# Tuning a nanobody against an Arthrobacter phage tail protein

The target, an Arthrobacter phage tail protein (possibly just one domain): MTASNDGCTGEGHYTLATSAVGPVPALPASTLGAGYTPKIGLVGTKVNAKVPTVSLMVWANEPKPSTDETFKDLALGDELTFRGYTLKITSICPGNTQFDLLTQAEPTD

The starting nanobody binder, numbered sequentially along its chain: DVQLQASGGGSVQAGGSLRLSCVASQNLSDFPILGWYRQVPGSQRERVALIYGGSTDYAGSVEGRFTISRDNAKNSIYLQMNNLKPEDSAVYYCRAFRGDFYWGQGTQVTVSS

Predicted structure:
């Protein structure tokens, strides 16, 4: 089967694989402290759909109460923002995704 | 579709222990992320514990007291809750992530002082 690899570009500074504890390399640390640094988990990719997508879970342990966000079916070029970190999806492959960090605009107070 | 059934809630005095169970209708072995959440009325659901990538992550308020575990042979995840405090009182939910996001039905935990 010749699946479209238009989504699986292999481009992006950060790589996140299924069942990985986080992206490689790690995201830059939050200036607010270790518990404020977002963690990201790969929920799944859909590489054979008309538009390839990736779904992610993003969380941080601070501030309390600890909440998280889920981002369902992001496509190439889509952006998400969590706690001041803005990521842009750059690759969607079987079992992994790659992205760039566009901004880290944390509150300074 | 994935069905999740949580159980094991109840009433206990502060300092006590409870063990929550969540049984899945499907094999859990290829779920990349599994977890427990809790909710106090009027608040959003709060993440309590996750299993992901062979690792665990806990909310700071429960670290050292709660342990999440998985038994793939029984299609179950567990939450062992020790040294319970009144602020742990909540409805507890299990959650599973594989391609999509799934919630279990909640089980009430009530800790009296």
């Amino acid at each position: 089967m010749t699946a479209s690899n238009d989504g699986c570009t292999g481009e992006g500074h950060y790589t996140l694989a299924t069942s990985a504890v986080g992206p490689v390399p790690a995201l830059p640390a939050s200036t607010l402290g270790a518990g404020y640094t977002p963690k990201i988990g790969l929920v799944g990719t859909k590489v054979n759909a008309k538009v390839p997508t990736v779904s992610l879970m993003v969380w941080a342990n601070e501030p309390k109460p600890s909440t998280d966000e889920t981002f369902k079916d992001l496509a190439l070029g889509d952006e998400l923002t969590f706690r001041g970190y803005t990521l842009k999806i750059t690759s969607i492959c079987p079992g992994n995704t790659q992205f760039d960090l566009l901004t880290q605009a944390e509150p300074t107070d | 579709d994935v069905q999740l059934q949580a159980s094991g809630g109840g009433s206990v005095q502060a300092g006590g222990s409870l063990r929550l169970s969540c049984v899945a209708s499907q094999n859990l072995s290829d779920f990349p992320i599994l977890g427990w959440y809790r909710q106090v009325p009027g608040s959003q659901r709060e993440r309590v514990a996750l299993i992901y990538g062979g690792s665990t992550d806990y909310a700071g308020s429960v670290e050292g007291r709660f342990t999440i575990s998985r038994d793939n042979a029984k299609n179950s995840i567990y939450l062992q809750m020790n040294n319970l405090k009144p602020e742990d009182s909540a409805v507890y939910y299990c959650r599973a992530f594989r391609g999509d996001f799934y919630w279990g039905q909640g089980t009430q935990v009530t800790v009296s002082s």

All structures and effects on binding here come from computation, not experiment.

## Step 1. What if the binder has methionine in place of Ser55, tryptophan in place of Asp57 and isoleucine in place of Asp100?

Result: A large predicted loss, with no reliable pose. The mutations remove salt bridges from Asp57 to target Lys39 and from Asp100 to target Lys72, but their individual effects cannot be separated.

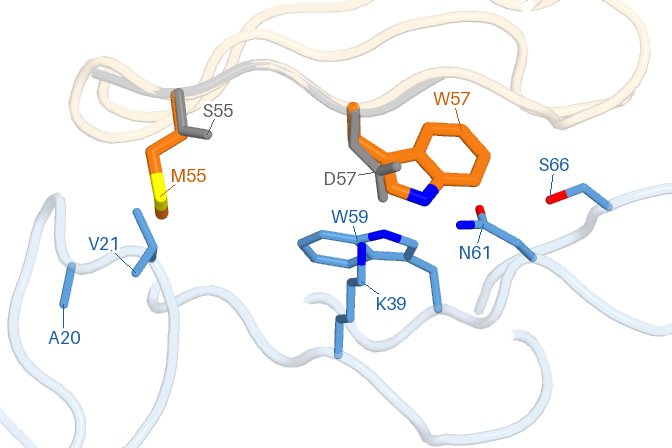
Binder Trp57 and Met55 overlaid on the parent's pose near target Val21, Lys39 and Trp59, with old side chains gray, new ones orange and target residues blue. Throughout, dashed lines are the polar contacts of just the one model drawn; the text follows the consensus of the predictions, so the two can differ.

## Step 2. How does leucine in place of the binder's Pro32 fare?

Result: The variant is predicted to bind more weakly. In the CDR1 loop, proline rests against target Val43. Leucine meets target Thr18 and Leu42 instead, apparently a poorer trade.

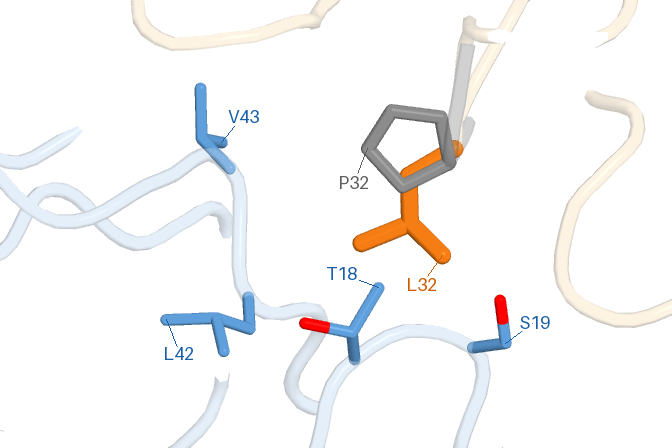
Leucine in place of binder Pro32, near target Thr18, Leu42 and Val43.

## Step 3. What about proline in place of the binder's Asp57?

Result: The predicted loss is large. This CDR2 aspartate pairs with target Lys39 and hydrogen-bonds to target Trp59 and Asn61. Proline's side chain can do neither, and new contacts from binder Tyr52 to target Ala20 and Gly41 do not compensate.

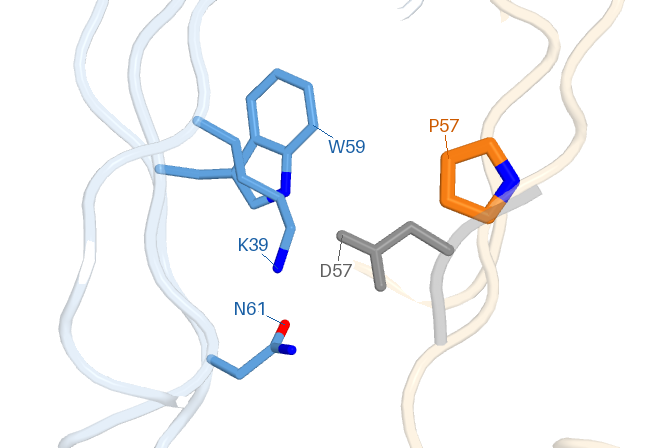
Proline in place of binder Asp57, near target Lys39, Trp59 and Asn61.

## Step 4. What does isoleucine in place of the binder's Phe97 do?

Result: It brings a predicted loss. The CDR3 ring spans target Val43 and Met57, while isoleucine, probably too short, reaches only Val43. Binder Gly99 also loses its backbone hydrogen bond to that valine.

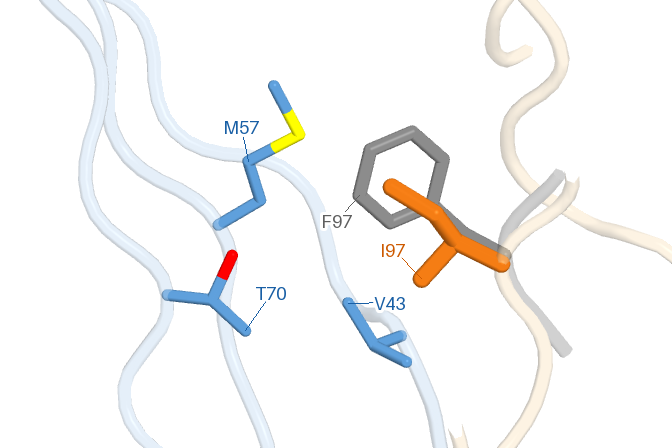
Isoleucine in place of binder Phe97, near target Val43 and Met57.

## Step 5. How about isoleucine in place of the binder's Leu28?

Result: A predicted gain, and this variant becomes the parent. Neither side chain at this CDR1 position touches the target consistently, so the contacts do not explain it.

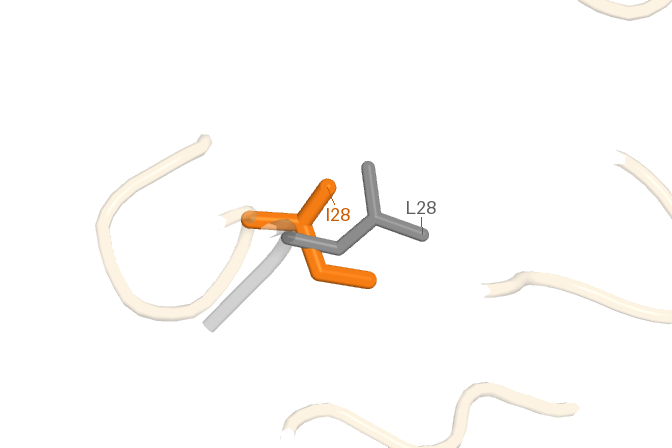
Isoleucine in place of binder Leu28, with no target residue close enough to draw.

## Step 6. What if the binder has phenylalanine in place of Tyr52, serine in place of Gly54 and threonine in place of Ser55?

Result: This CDR2 trio is predicted to bind more weakly. Phe52 keeps tyrosine's contacts with target Val21 and Trp59. Thr55 still only grazes that valine, Ser54 loses glycine's faint touch on it, and binder Phe101 leaves target Phe71. No single mutation can be blamed.

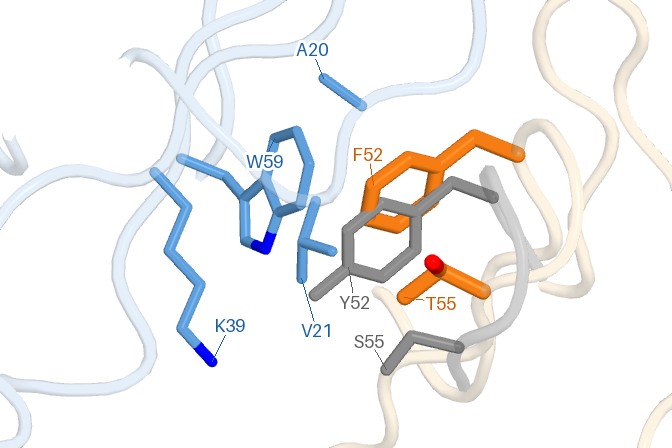
Binder Phe52 and Thr55, near target Val21 and Trp59.

## Step 7. What follows from arginine in place of Asp57, tryptophan in place of Phe97 and phenylalanine in place of Asp100 in the binder?

Result: A large predicted loss, without a dependable pose. Both aspartates give up their salt bridges, and Arg57 would bring positive charge toward target Lys39. Repulsion is plausible, though not tested alone.

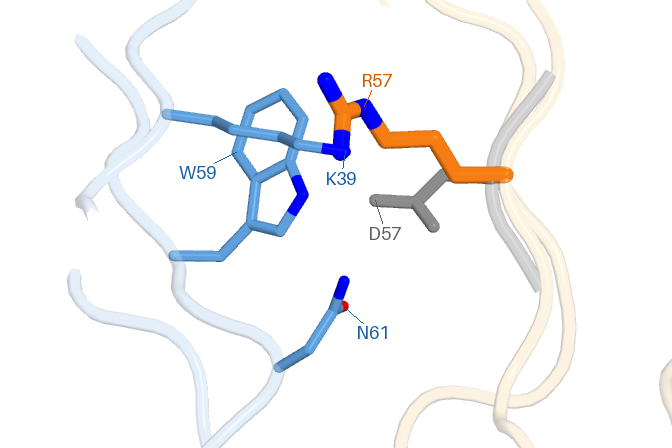
Binder Arg57 overlaid on the parent's pose, near target Lys39, Trp59 and Asn61.

## Step 8. How does tyrosine in place of the binder's Pro32 fare?

Result: Binding is predicted to weaken. Like leucine earlier, tyrosine reaches target Thr18 but gives up Val43, again suggesting that the valine contact matters.

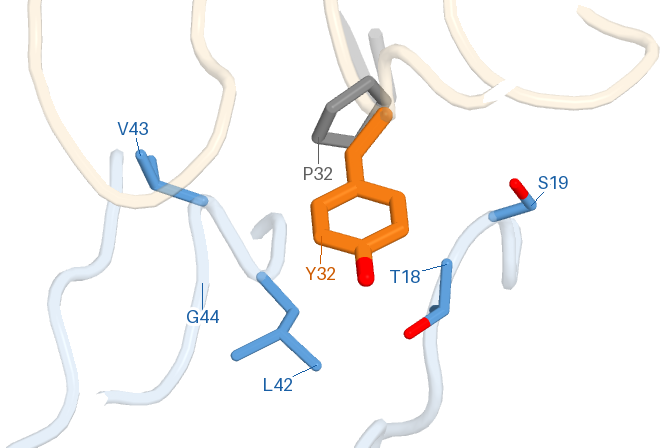
Tyrosine in place of binder Pro32, near target Thr18 and Val43.

## Step 9. What does glutamate in place of the binder's Phe97 do?

Result: It causes a large predicted loss. Glutamate keeps target Val43 but loses Met57, and binder Phe101 lets go of target Val43 and Phe71. Placing a charge against this greasy patch probably explains why it fares worse than isoleucine.

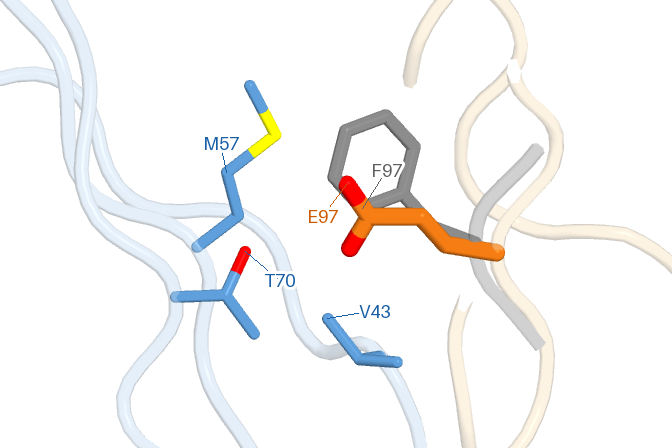
Glutamate in place of binder Phe97, near target Val43 and Met57.

## Step 10. What if the binder has tyrosine in place of Pro32, glycine in place of Phe97 and tyrosine in place of Arg98?

Result: A predicted loss. Tyr32 finds no lasting partner, Gly97 gives up target Met57, and both Gly97 and Tyr98 merely brush target Val43. Binder Tyr52 gains target Gly41, but Phe101 loses target Phe71 and Lys72. Thinner packing overall may be responsible.

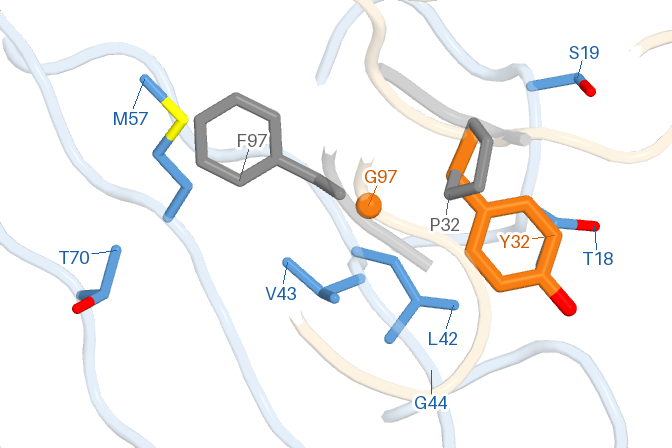
Binder Tyr32 and Gly97, near target Val43 and Met57.

## Step 11. What about serine in place of the binder's Pro32?

Result: The design is predicted to bind more weakly. Serine hydrogen-bonds to the backbone of target Leu42 and Val43, but proline's packing disappears, as does that of binder Tyr37 on target Asp68 and binder Phe101 on target Phe71. The new bonds seem insufficient compensation.

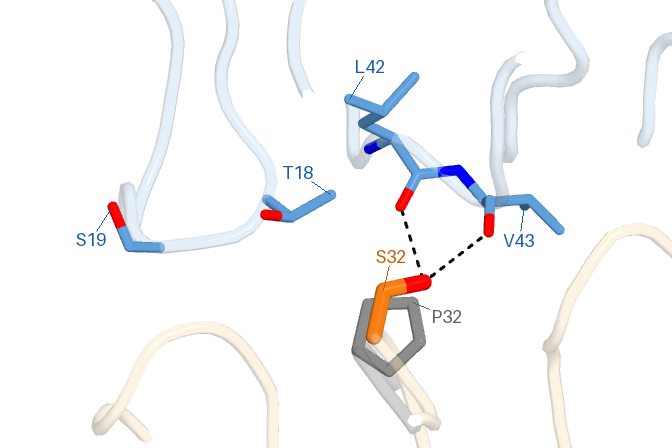
Serine in place of binder Pro32, near target Leu42 and Val43.

## Step 12. What happens with phenylalanine in place of Tyr52, threonine in place of Ser55 and arginine in place of Asp100 in the binder?

Result: This combination is predicted to bind more tightly and becomes the parent. The pose shifts. Phe52, lacking tyrosine's hydroxyl, now nestles among target Ser19, Val21, Gly41, Leu42, Val43, Met57 and Trp59, while Thr55 packs against Val21. In the framework, binder Glu46 gains a salt bridge to target Lys64, though binder Arg38 also approaches that like charge.

The broader packing plausibly outweighs the losses: position 100 leaves target Lys72, Pro32 leaves target Val43, Ile33 leaves target Gly41, and Arg47 loses its salt bridge to target Asp68. Phe52 and Thr55 also appeared in step 6's predicted loss, so credit belongs to the combination.

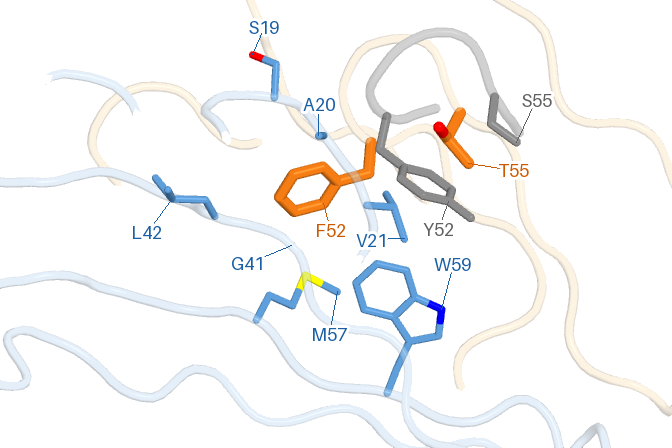
Binder Phe52 and Thr55, near target Ser19, Val21, Met57 and Trp59.

## Step 13. How does histidine in place of the binder's Ala59 fare?

Result: The predicted loss is large. Alanine in CDR2 lightly touches target Asn61 and Ser66. Histidine packs against Asn61 and hydrogen-bonds to target Lys64 and Ser66, but binder Glu46 loses its bond to that serine's backbone and binder Tyr37 its packing on target Asp68. The added bulk may disturb its neighbors.

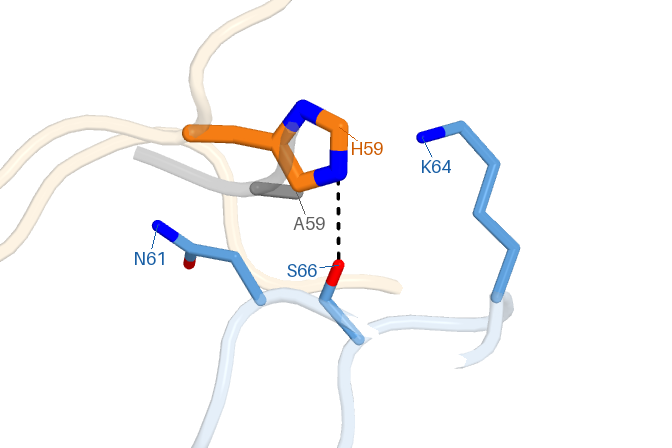
Histidine in place of binder Ala59, near target Asn61, Lys64 and Ser66.

## Step 14. What does glutamate in place of the binder's Ile33 do?

Result: No credible pose emerges, a large predicted loss. This CDR1 isoleucine only skims target Val43 and Met57, yet a charge beside those nonpolar side chains is probably costly.

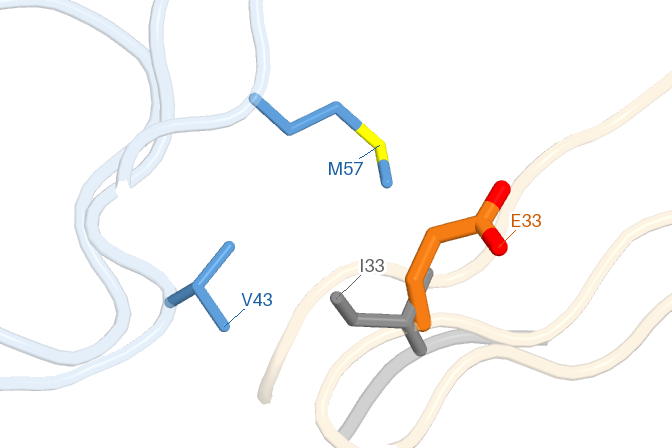
Glutamate in place of binder Ile33, near target Val43 and Met57.

## Step 15. What about histidine in place of the binder's Gly54?

Result: Predicted binding is essentially unchanged, and the parent stays. Glycine grazes target Ser19 and histidine makes no stable contact, so little seems at stake.

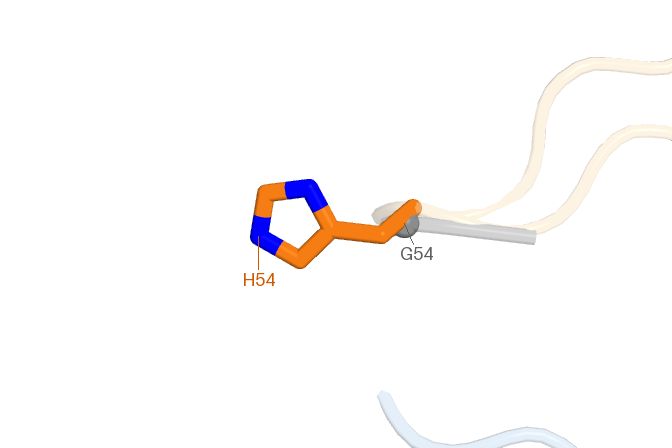
Histidine in place of binder Gly54, with no target residue close enough to draw.

## Step 16. How does leucine in place of the binder's Pro32 fare in the current parent?

Result: A predicted gain, making this the new parent. Proline has been out of contact since the pose shifted, and leucine reaches target Ser19 and Val43. The mutation that cost the valine contact in step 2 now restores it, which probably explains the reversal.

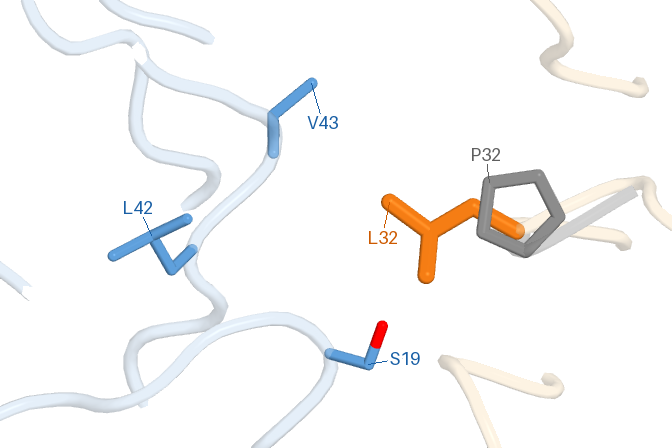
Leucine in place of binder Pro32, near target Ser19, Leu42 and Val43.

## Step 17. What does glutamine in place of the binder's Phe52 do?

Result: The variant is predicted to bind far more weakly, with no trustworthy pose. A flexible, polar amide is probably a poor substitute for a ring surrounded by target Val21, Leu42, Val43, Met57 and Trp59.

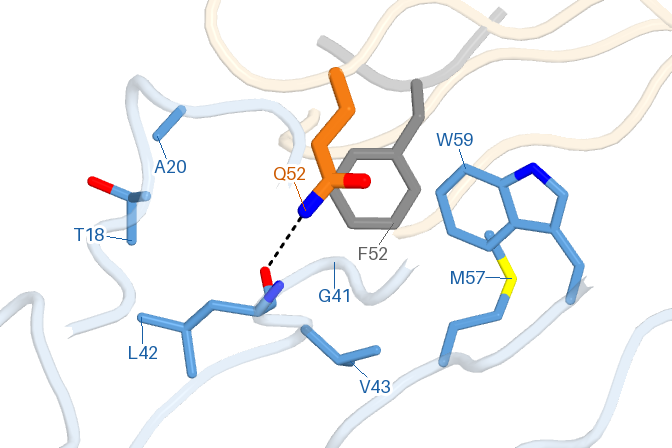
Glutamine in place of binder Phe52, near target Leu42, Val43, Met57 and Trp59.

## Step 18. What if the binder has phenylalanine in place of Leu50, valine in place of Phe52 and glutamate in place of Asp57?

Result: A large predicted loss, and the pose is uncertain. Phe50 could crowd target Met57 and Trp59, Val52 could underfill the ring's site, and the longer Glu57 could misalign with target Lys39. Any of these may contribute.

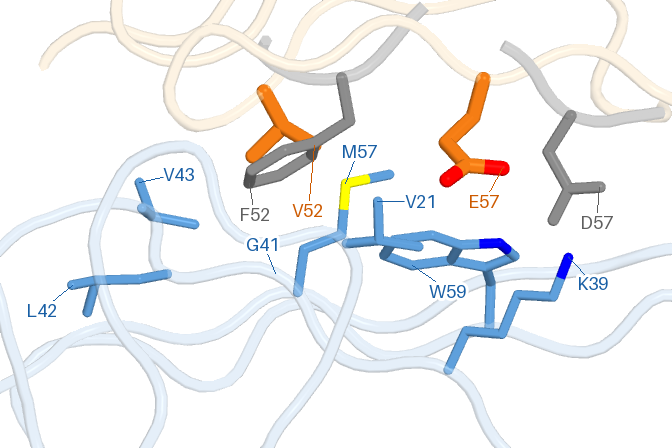
Binder Val52 and Glu57, near target Val21, Lys39, Met57 and Trp59.

## What this target wants

The best design, from step 16: DVQLQASGGGSVQAGGSLRLSCVASQNISDFLILGWYRQVPGSQRERVALIFGGTTDYAGSVEGRFTISRDNAKNSIYLQMNNLKPEDSAVYYCRAFRGRFYWGQGTQVTVSS

It carries Ile28, Leu32, Phe52, Thr55 and Arg100, has a confidently modelled interface, and is predicted to bind far more tightly than the starting nanobody.

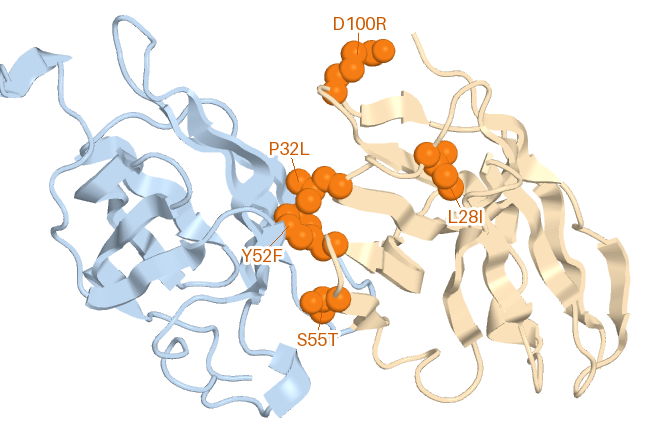
The final complex, with target pale blue, binder pale orange and mutated side chains as orange spheres.

The predictions favor nonpolar cover for the target's strands around Val21, Val43, Met57 and Trp59. Binder Phe52 is the central ring, supported by Leu32, Ile33, Leu50, Thr55 and Phe97. Around that patch they favor matched polar partners, notably binder Asp57 for target Lys39, Trp59 and Asn61. Binder Glu46 pairs with target Lys64, Arg47 bonds to the same target loop, and Tyr37 and Arg95 hold target Asp68, though these were never mutated.

On the binder, the predictions argue against negative charge at 33 or 97, a polar amide at 52, proline at 57 and bulk at 59. Position 32 seems to need a side chain that packs against target Val43, and which one does so depends on the pose.